# Designing a minibinder against a RelE/ParE family toxin

The target is a type II toxin-antitoxin system RelE/ParE family toxin from Bacillota.

Target sequence: MNVYTYKTAGGKDLIIEFIQSLDKPEKAEGMLILKILKDGSSVELAKLKAERFDGAIWEIKFKNHNRIFFVFENENDIYLLHACKKQKNKTELKDKRLVFQRCKEMLKKR

Starting binder sequence: SDQEIAEKALAAGLTPDEVKNMLKNIKIQRLADKNIKKYAKYLNMDLMKKFSLLIIKMDMGGDSKELKKEYKAILAELKAVAAVQRALEQ

In silico complex, binder last:
Amino acid sequence: MNVYTYKTAGGKDLIIEFIQSLDKPEKAEGMLILKILKDGSSVELAKLKAERFDGAIWEIKFKNHNRIFFVFENENDIYLLHACKKQKNKTELKDKRLVFQRCKEMLKKR
Amino acid sequence: SDQEIAEKALAAGLTPDEVKNMLKNIKIQRLADKNIKKYAKYLNMDLMKKFSLLIIKMDMGGDSKELKKEYKAILAELKAVAAVQRALEQ
């Protein structure tokens, strides 16, 4: 699938920056998830810990309470909306707002 | 509540027919929510994509009759995947 990441108006890739800020084992798993989404086999995709977050939005969980929120725009394109680390196994309200806002913003561009 | 949703939609300028279509799509989304939960461990990436695109079409006001057909086809595929995997687990 074609993998797109949320970028600021200035072109800053917030997903890549989040992953690059992580400790080595977490960063490696985050980068592996991106590769699997782009080029992964059905077996590799099936190993991703994906769950439905809300409506059309899904999340992939990875090492040390990290998650990546995403939406499918069409059959070939996946948009990564937000990445964050959760404490106490809960999505913070500010993170939820960003996910919904970015989903709406990205779908309007199309 | 469906009545509150209908009142807001009419106030926003939707026609009665558009409101009726929207409420039918909301009903289908509630069914989809139930079945996505029920069959969660059998959802592969392809099925997740199909449900996501269906929900986006409904949120954009797609024709509820056509989208109900899509929903039924996607659900049938999910149930078939679930049946195969359950048989292999035995």

Every complex described here is a computer model, and every binding outcome is a prediction from those models rather than a measurement.

## Design 1: Asp33→Asn and Lys49→Glu

In the starting binder, our first parent, Asp33 forms a salt bridge with the target's Arg52. Lys49 rests against the target's Phe72 and Glu75 and hydrogen-bonds to the Glu75 backbone.

Predicted affinity falls sharply, and the model cannot place the binder reliably. Removing one charge pair and putting an acid beside Glu75 could both contribute.

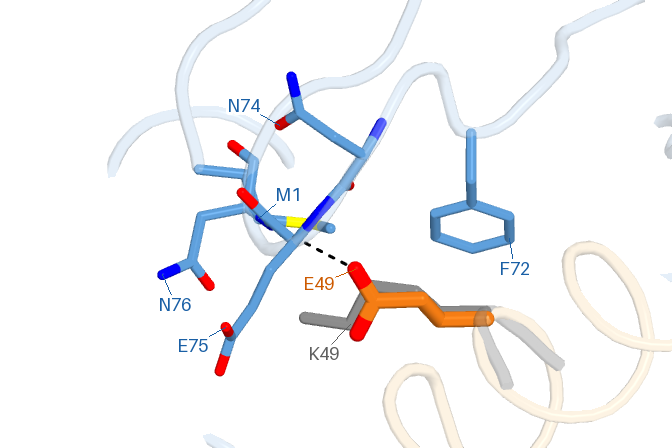
Lys49→Glu near the target's Phe72 and Glu75, with the old side chain in gray, the new one in orange and target residues in blue. The close-ups each come from a single predicted structure, whose polar contacts are dashed; the description keeps to bonds found in a majority of the models.

## Design 2: Met48→Val

The binder's Met48, in helix 3, touches the target's Ala50, Trp58 and Phe72.

The design ranks about level with the parent, which stays. Valine keeps Ala50 and Trp58 and trades Phe72 for Phe70, while small contacts appear elsewhere. A shorter hydrophobic side chain seems adequate here.

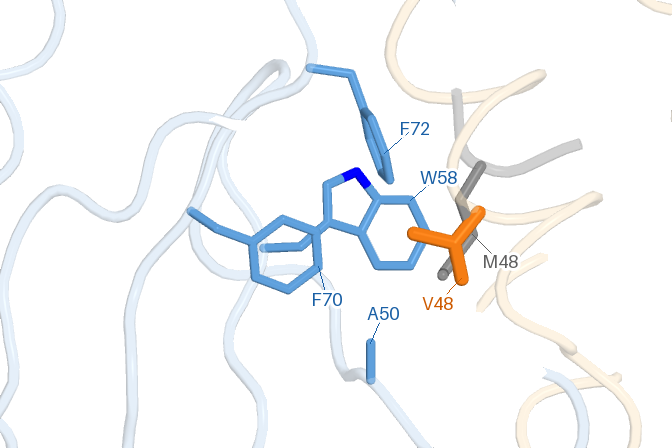
Met48→Val with the target's Ala50, Trp58, Phe70 and Phe72.

## Design 3: Asp33→Leu

This mutation replaces the helix 2 aspartate that pairs with the target's Arg52.

The result is expected to be a weaker binder. Leucine still lies against the arginine but has no charge to offer, so the lost salt bridge is the likely cost.

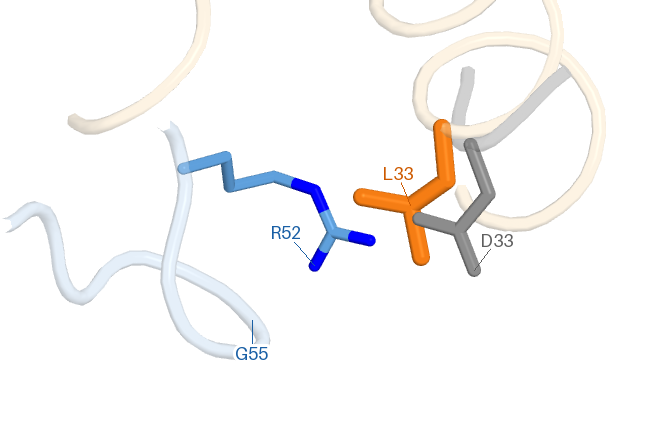
Asp33→Leu beside the target's Arg52 and Gly55.

## Design 4: Ile36→His

The binder's Ile36, one turn past Asp33, leans on the target's Arg52.

With histidine, the design ranks far worse. The ring reaches both Arg52 and Trp58, so the contacts alone do not explain the drop. Perhaps a polar ring suits this spot less well than an aliphatic side chain.

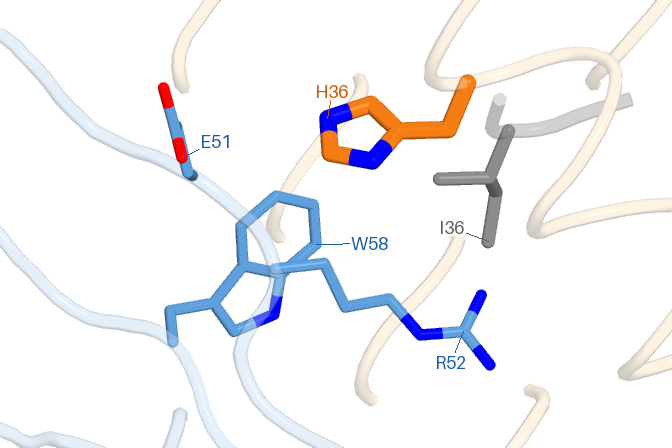
Ile36→His near the target's Glu51, Arg52 and Trp58.

## Design 5: Met48→Val and Ser52→Leu

The binder's Met48 sits against the target's Ala50, Trp58 and Phe72. Its neighbor Ser52 touches Ala56 and Phe72 on the target and hydrogen-bonds to Trp58 and the Ala56 backbone.

The pair is predicted to bind much worse, with no dependable binding arrangement. Since Val48 alone is tolerated, suspicion falls on Leu52, which is bulkier than serine and cannot make its side-chain hydrogen bonds.

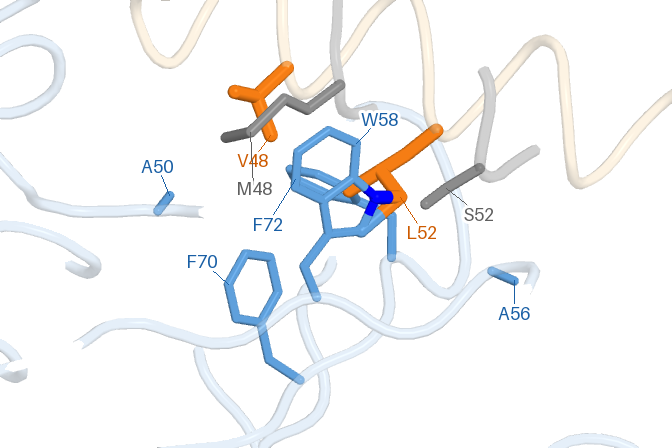
Ser52→Leu and Met48→Val with the target's Ala50, Ala56, Trp58 and Phe72.

## Design 6: Ile36→Val, Met45→Arg and Ser52→Tyr

In the parent, Ile36 touches the target's Arg52, Met45 meets its Met1, Leu45 and Phe72, and Ser52 hydrogen-bonds to its Trp58 and Ala56.

This design ranks far below the parent, and its position on the target is uncertain. A charge in a greasy patch and a large ring in place of serine are both plausible causes, but the mutations cannot be separated.

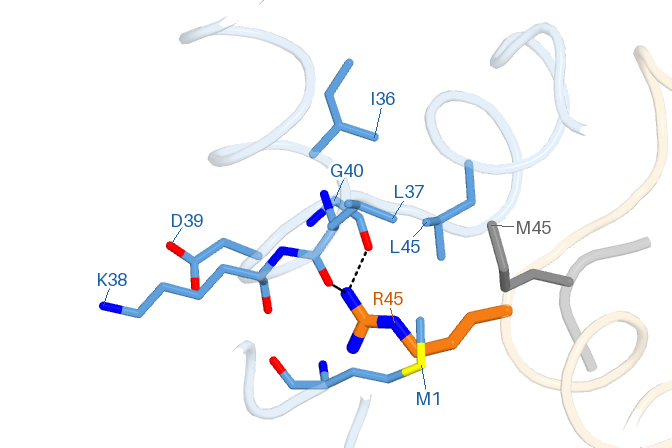
Met45→Arg near the target's Met1, Leu37 and Leu45.

## Design 7: Met45→Phe

The binder's Met45, near the start of helix 3, contacts the target's Met1, Leu45 and Phe72.

Predicted affinity rises, and this design becomes the parent. Phenylalanine gives up Met1 but settles among the target's Leu37, Leu45, Leu48, Phe70 and Phe72. A rigid, nonpolar ring probably fills this hydrophobic pocket more completely than methionine does.

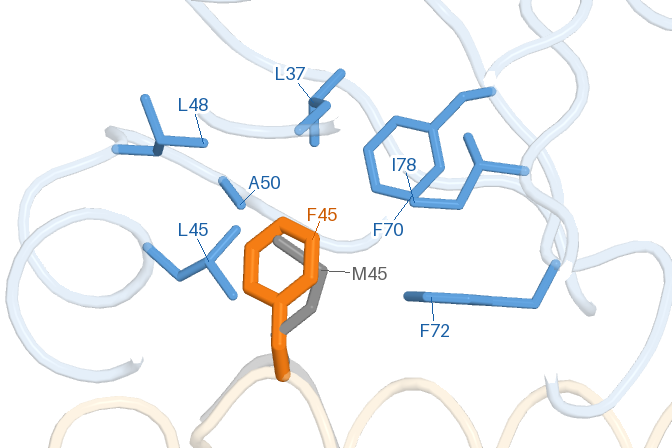
Met45→Phe among the target's Leu37, Leu45, Leu48, Phe70 and Phe72.

## Design 8: Asp33→Asn, Ile36→Phe and Ile55→Leu

The binder's Asp33 and Ile36 both engage the target's Arg52, while Ile55 covers the target's loop residues Gly55 and Ala56.

The combination is predicted to bind worse. Leu55 keeps the loop contacts, but Asn33 offers Arg52 a hydrogen bond in place of the salt bridge, and Phe36 finds no lasting partner. A looser hold on Arg52 is the likeliest explanation.

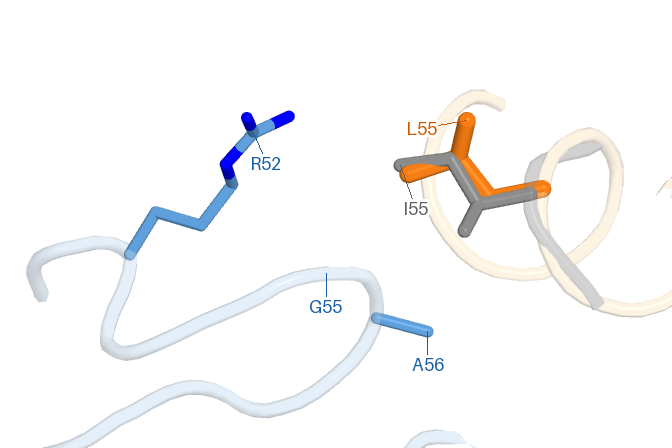
Ile55→Leu with the target's Arg52, Gly55 and Ala56.

## Design 9: Asp33→Asn, Leu53→Ala and Ile56→Met

Alongside the Asp33 salt bridge, this design alters Leu53, which lies on the target's Phe72, Asn74 and Glu75, and Ile56, which meets the target's Ala56 and Leu107.

A much weaker binder is expected. Met56 retains isoleucine's partners, but Ala53 falls out of contact and Asn33 forms no salt bridge. The binder's Ser52 also slips from Phe72 and the Ala56 backbone. These losses may add up.

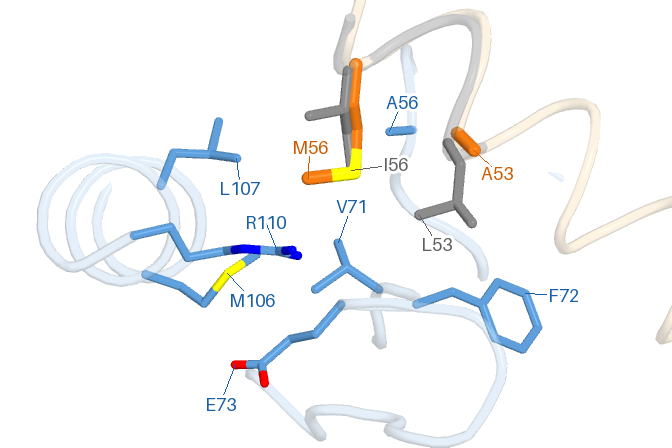
Ile56→Met and Leu53→Ala near the target's Ala56, Phe72 and Leu107.

## Design 10: Leu31→Lys, Ile36→Leu and Arg86→Lys

Of these binder residues, only Ile36 has a consistent target partner, Arg52.

Predicted affinity is essentially unchanged, so the parent stays. Leu36 rests on Arg52 as isoleucine does, and neither lysine engages the target. Exchanging one aliphatic side chain for another appears harmless at position 36.

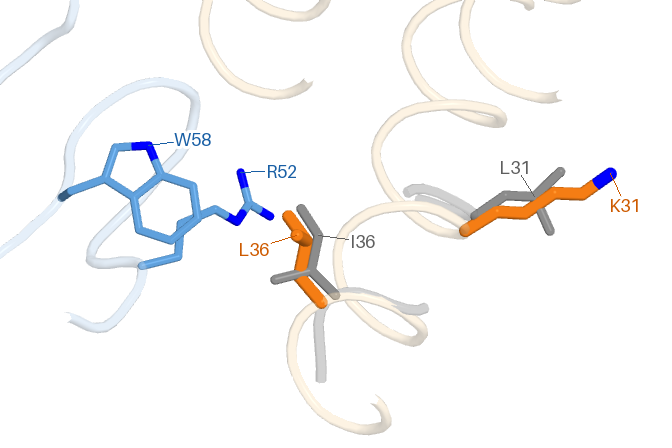
Ile36→Leu and Leu31→Lys, shown with the target's Arg52 and Trp58.

## Design 11: Phe45→Tyr and Ile56→Trp

The binder's Phe45 occupies the hydrophobic pocket, and Ile56 touches the target's Ala56 and Leu107.

The design ranks much worse. Tyr45 picks up the target's Met1 but loses Leu48 and Phe70, perhaps because its hydroxyl resists burial. Trp56 adds the target's Val71, Cys103 and Met106, plus a hydrogen bond to the Phe72 backbone. Either mutation could be responsible, and a broader footprint does not guarantee a better prediction.

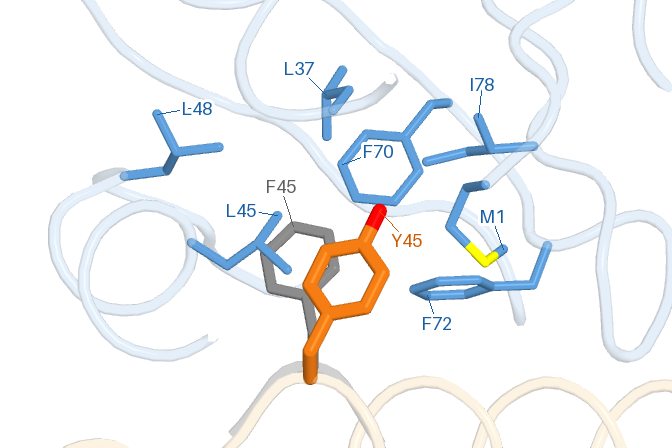
Phe45→Tyr among the target's Met1, Leu37, Leu45, Leu48, Phe70 and Phe72.

## Design 12: Leu53→Ile and Ile56→Pro

Both positions lie in the binder's helix 3, with Leu53 against the target's Phe72, Asn74 and Glu75, and Ile56 against its Ala56 and Leu107.

Predicted affinity drops steeply, and no trustworthy complex emerges. Proline lacks the backbone NH that a helix needs and may distort the main binding helix, though Ile53 could contribute too.

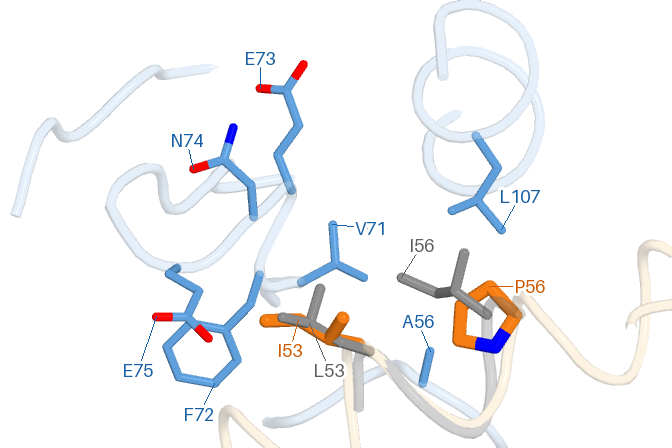
Leu53→Ile and Ile56→Pro near the target's Ala56, Phe72, Glu75 and Leu107.

## Design 13: Gln29→Arg and Met60→Glu

Neither Gln29, in the binder's helix 2, nor Met60, in helix 3, makes lasting contact with the target.

This design is expected to be a stronger binder and takes over as parent. Glu60 forms a salt bridge with the target's Arg110, while Arg29 only grazes Gly55. The new charge pair is the more plausible source of the gain, although neither mutation is tested alone.

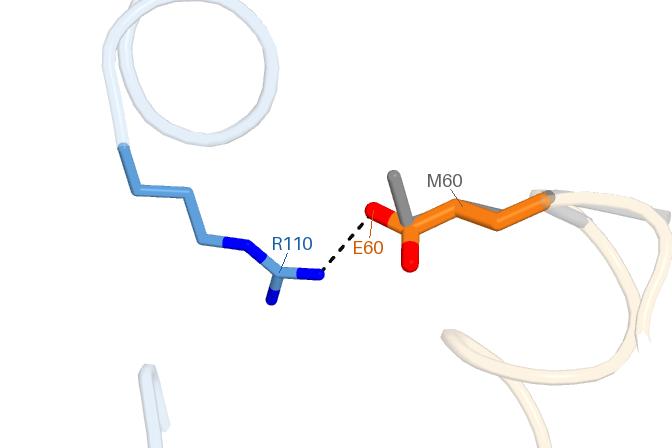
Met60→Glu beside the target's Arg110.

## Design 14: Lys8→Ala, Ile36→Leu and Val84→Glu

The binder's Lys8 and Val84 have no regular target partners, and Ile36 touches the target's Arg52.

The design ranks better, and all three mutations are carried forward. Leu36 keeps the same contact, and Ala8 and Glu84 make none, so the mutated sites do not explain the gain directly. Elsewhere, the binder's Glu18 gains a salt bridge with the target's Lys104, while Arg29 moves close to the like-charged Arg52. A more negative binder may suit these basic target residues.

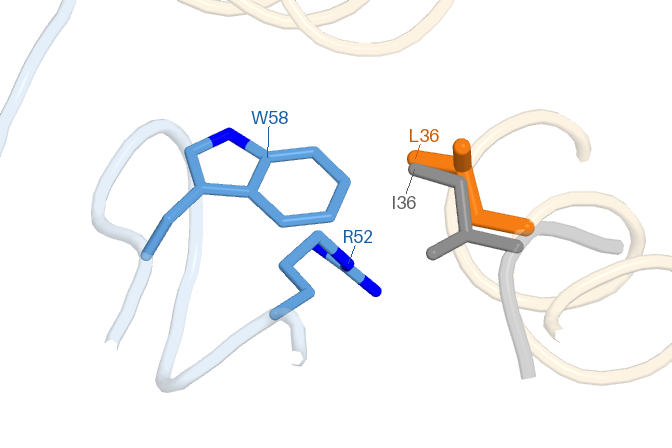
Ile36→Leu with the target's Arg52 and Trp58.

## Design 15: Lys49→Glu

In the current parent, Lys49 touches the target's Phe72 and holds Glu75 through both a salt bridge and a backbone hydrogen bond.

The charge reversal is predicted to bind worse. Glu49 stays against both residues and hydrogen-bonds to the target's Asn76 backbone, but now faces a like charge in Glu75. The binder's Leu53 loses Glu75, and Glu18 loses Lys104. Local charge pairing seems to matter more than overall negative charge.

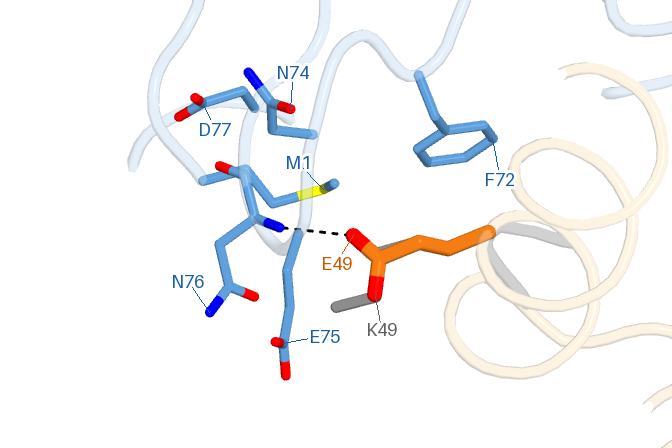
Lys49→Glu near the target's Phe72, Glu75 and Asn76.

## Design 16: Asp33→Met and Ile56→Met

The binder's Asp33 pairs with the target's Arg52, and Ile56 sits against the target's Ala56 and Leu107.

Predicted affinity falls a long way. Met33 merely brushes Arg52 and Gly55, Met56 skims its surroundings, and the binder's Glu18 again parts from Lys104. Losing the acid at position 33 probably hurts, as in Design 3, and looser packing at 56 may compound it.

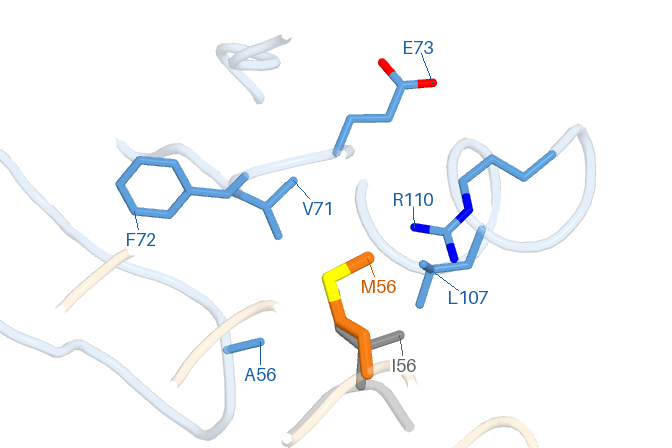
Ile56→Met near the target's Ala56, Val71, Phe72, Leu107 and Arg110.

## Design 17: Phe45→Thr

The binder's Phe45 nestles among the target's Leu37, Leu45, Leu48, Phe70 and Phe72.

With threonine, the design is expected to be a far weaker binder. The small, polar side chain makes only glancing contact with the target's Leu45 and Ala46, presumably leaving the pocket unfilled. The salt bridges from the binder's Lys49 and Glu18 disappear as well, suggesting that the ring helps seat the whole interface.

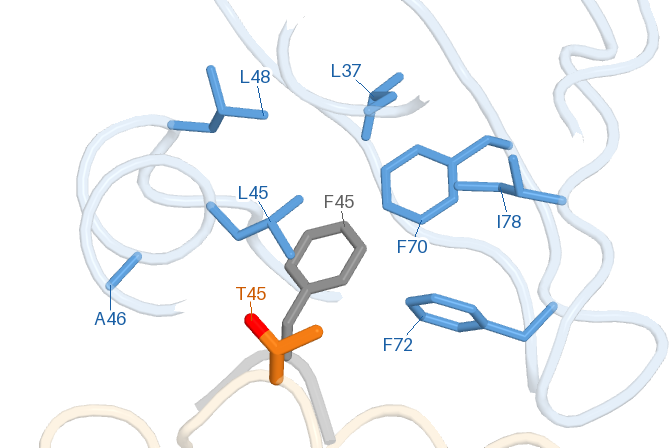
Phe45→Thr with the target's Leu37, Leu45, Ala46, Leu48, Phe70 and Phe72.

## What this target wants from a binder

Design 14 is the best overall, with a confidently modeled interface and a far better ranking than the start. It carries Lys8→Ala, Gln29→Arg, Ile36→Leu, Met45→Phe, Met60→Glu and Val84→Glu.

Final binder sequence: SDQEIAEAALAAGLTPDEVKNMLKNIKIRRLADKNLKKYAKYLNFDLMKKFSLLIIKMDEGGDSKELKKEYKAILAELKAVAAEQRALEQ

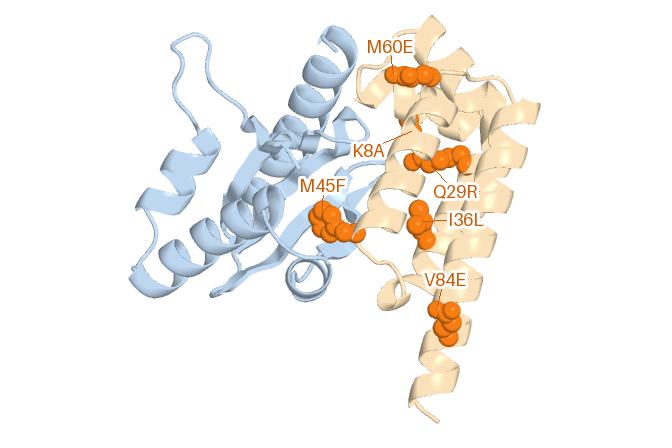
The final complex, with the target in pale blue, the binder in pale orange and side chains that differ from the start as orange spheres.

The predictions favor a largely hydrophobic face on the binder's helix 3, anchored by Phe45 in the pocket formed by the target's Leu37, Leu45, Leu48, Phe70 and Phe72. Binder position 48 accepts methionine or valine against the target's Trp58, and small, polar Ser52 hydrogen-bonds to that tryptophan. The binder's Leu43, Leu53, Ile55 and Ile56 complete the packing, though none is tested alone.

Around this core, the models favor complementary charges. The evidence is clearest for the binder's Asp33 opposite the target's Arg52, and Lys49 opposite Glu75. Glu60 pairs with the target's Arg110 and Glu18 with Lys104 and Lys108, with less direct support. Position 36 suits leucine or isoleucine against Arg52.

The predictions argue against removing the acid at 33, reversing the charge at 49, placing histidine at 36 or putting a small polar residue at 45. Bulky residues at 52, tyrosine or arginine at 45, and proline, tryptophan or methionine at 56 also look risky, although these appear only alongside other mutations.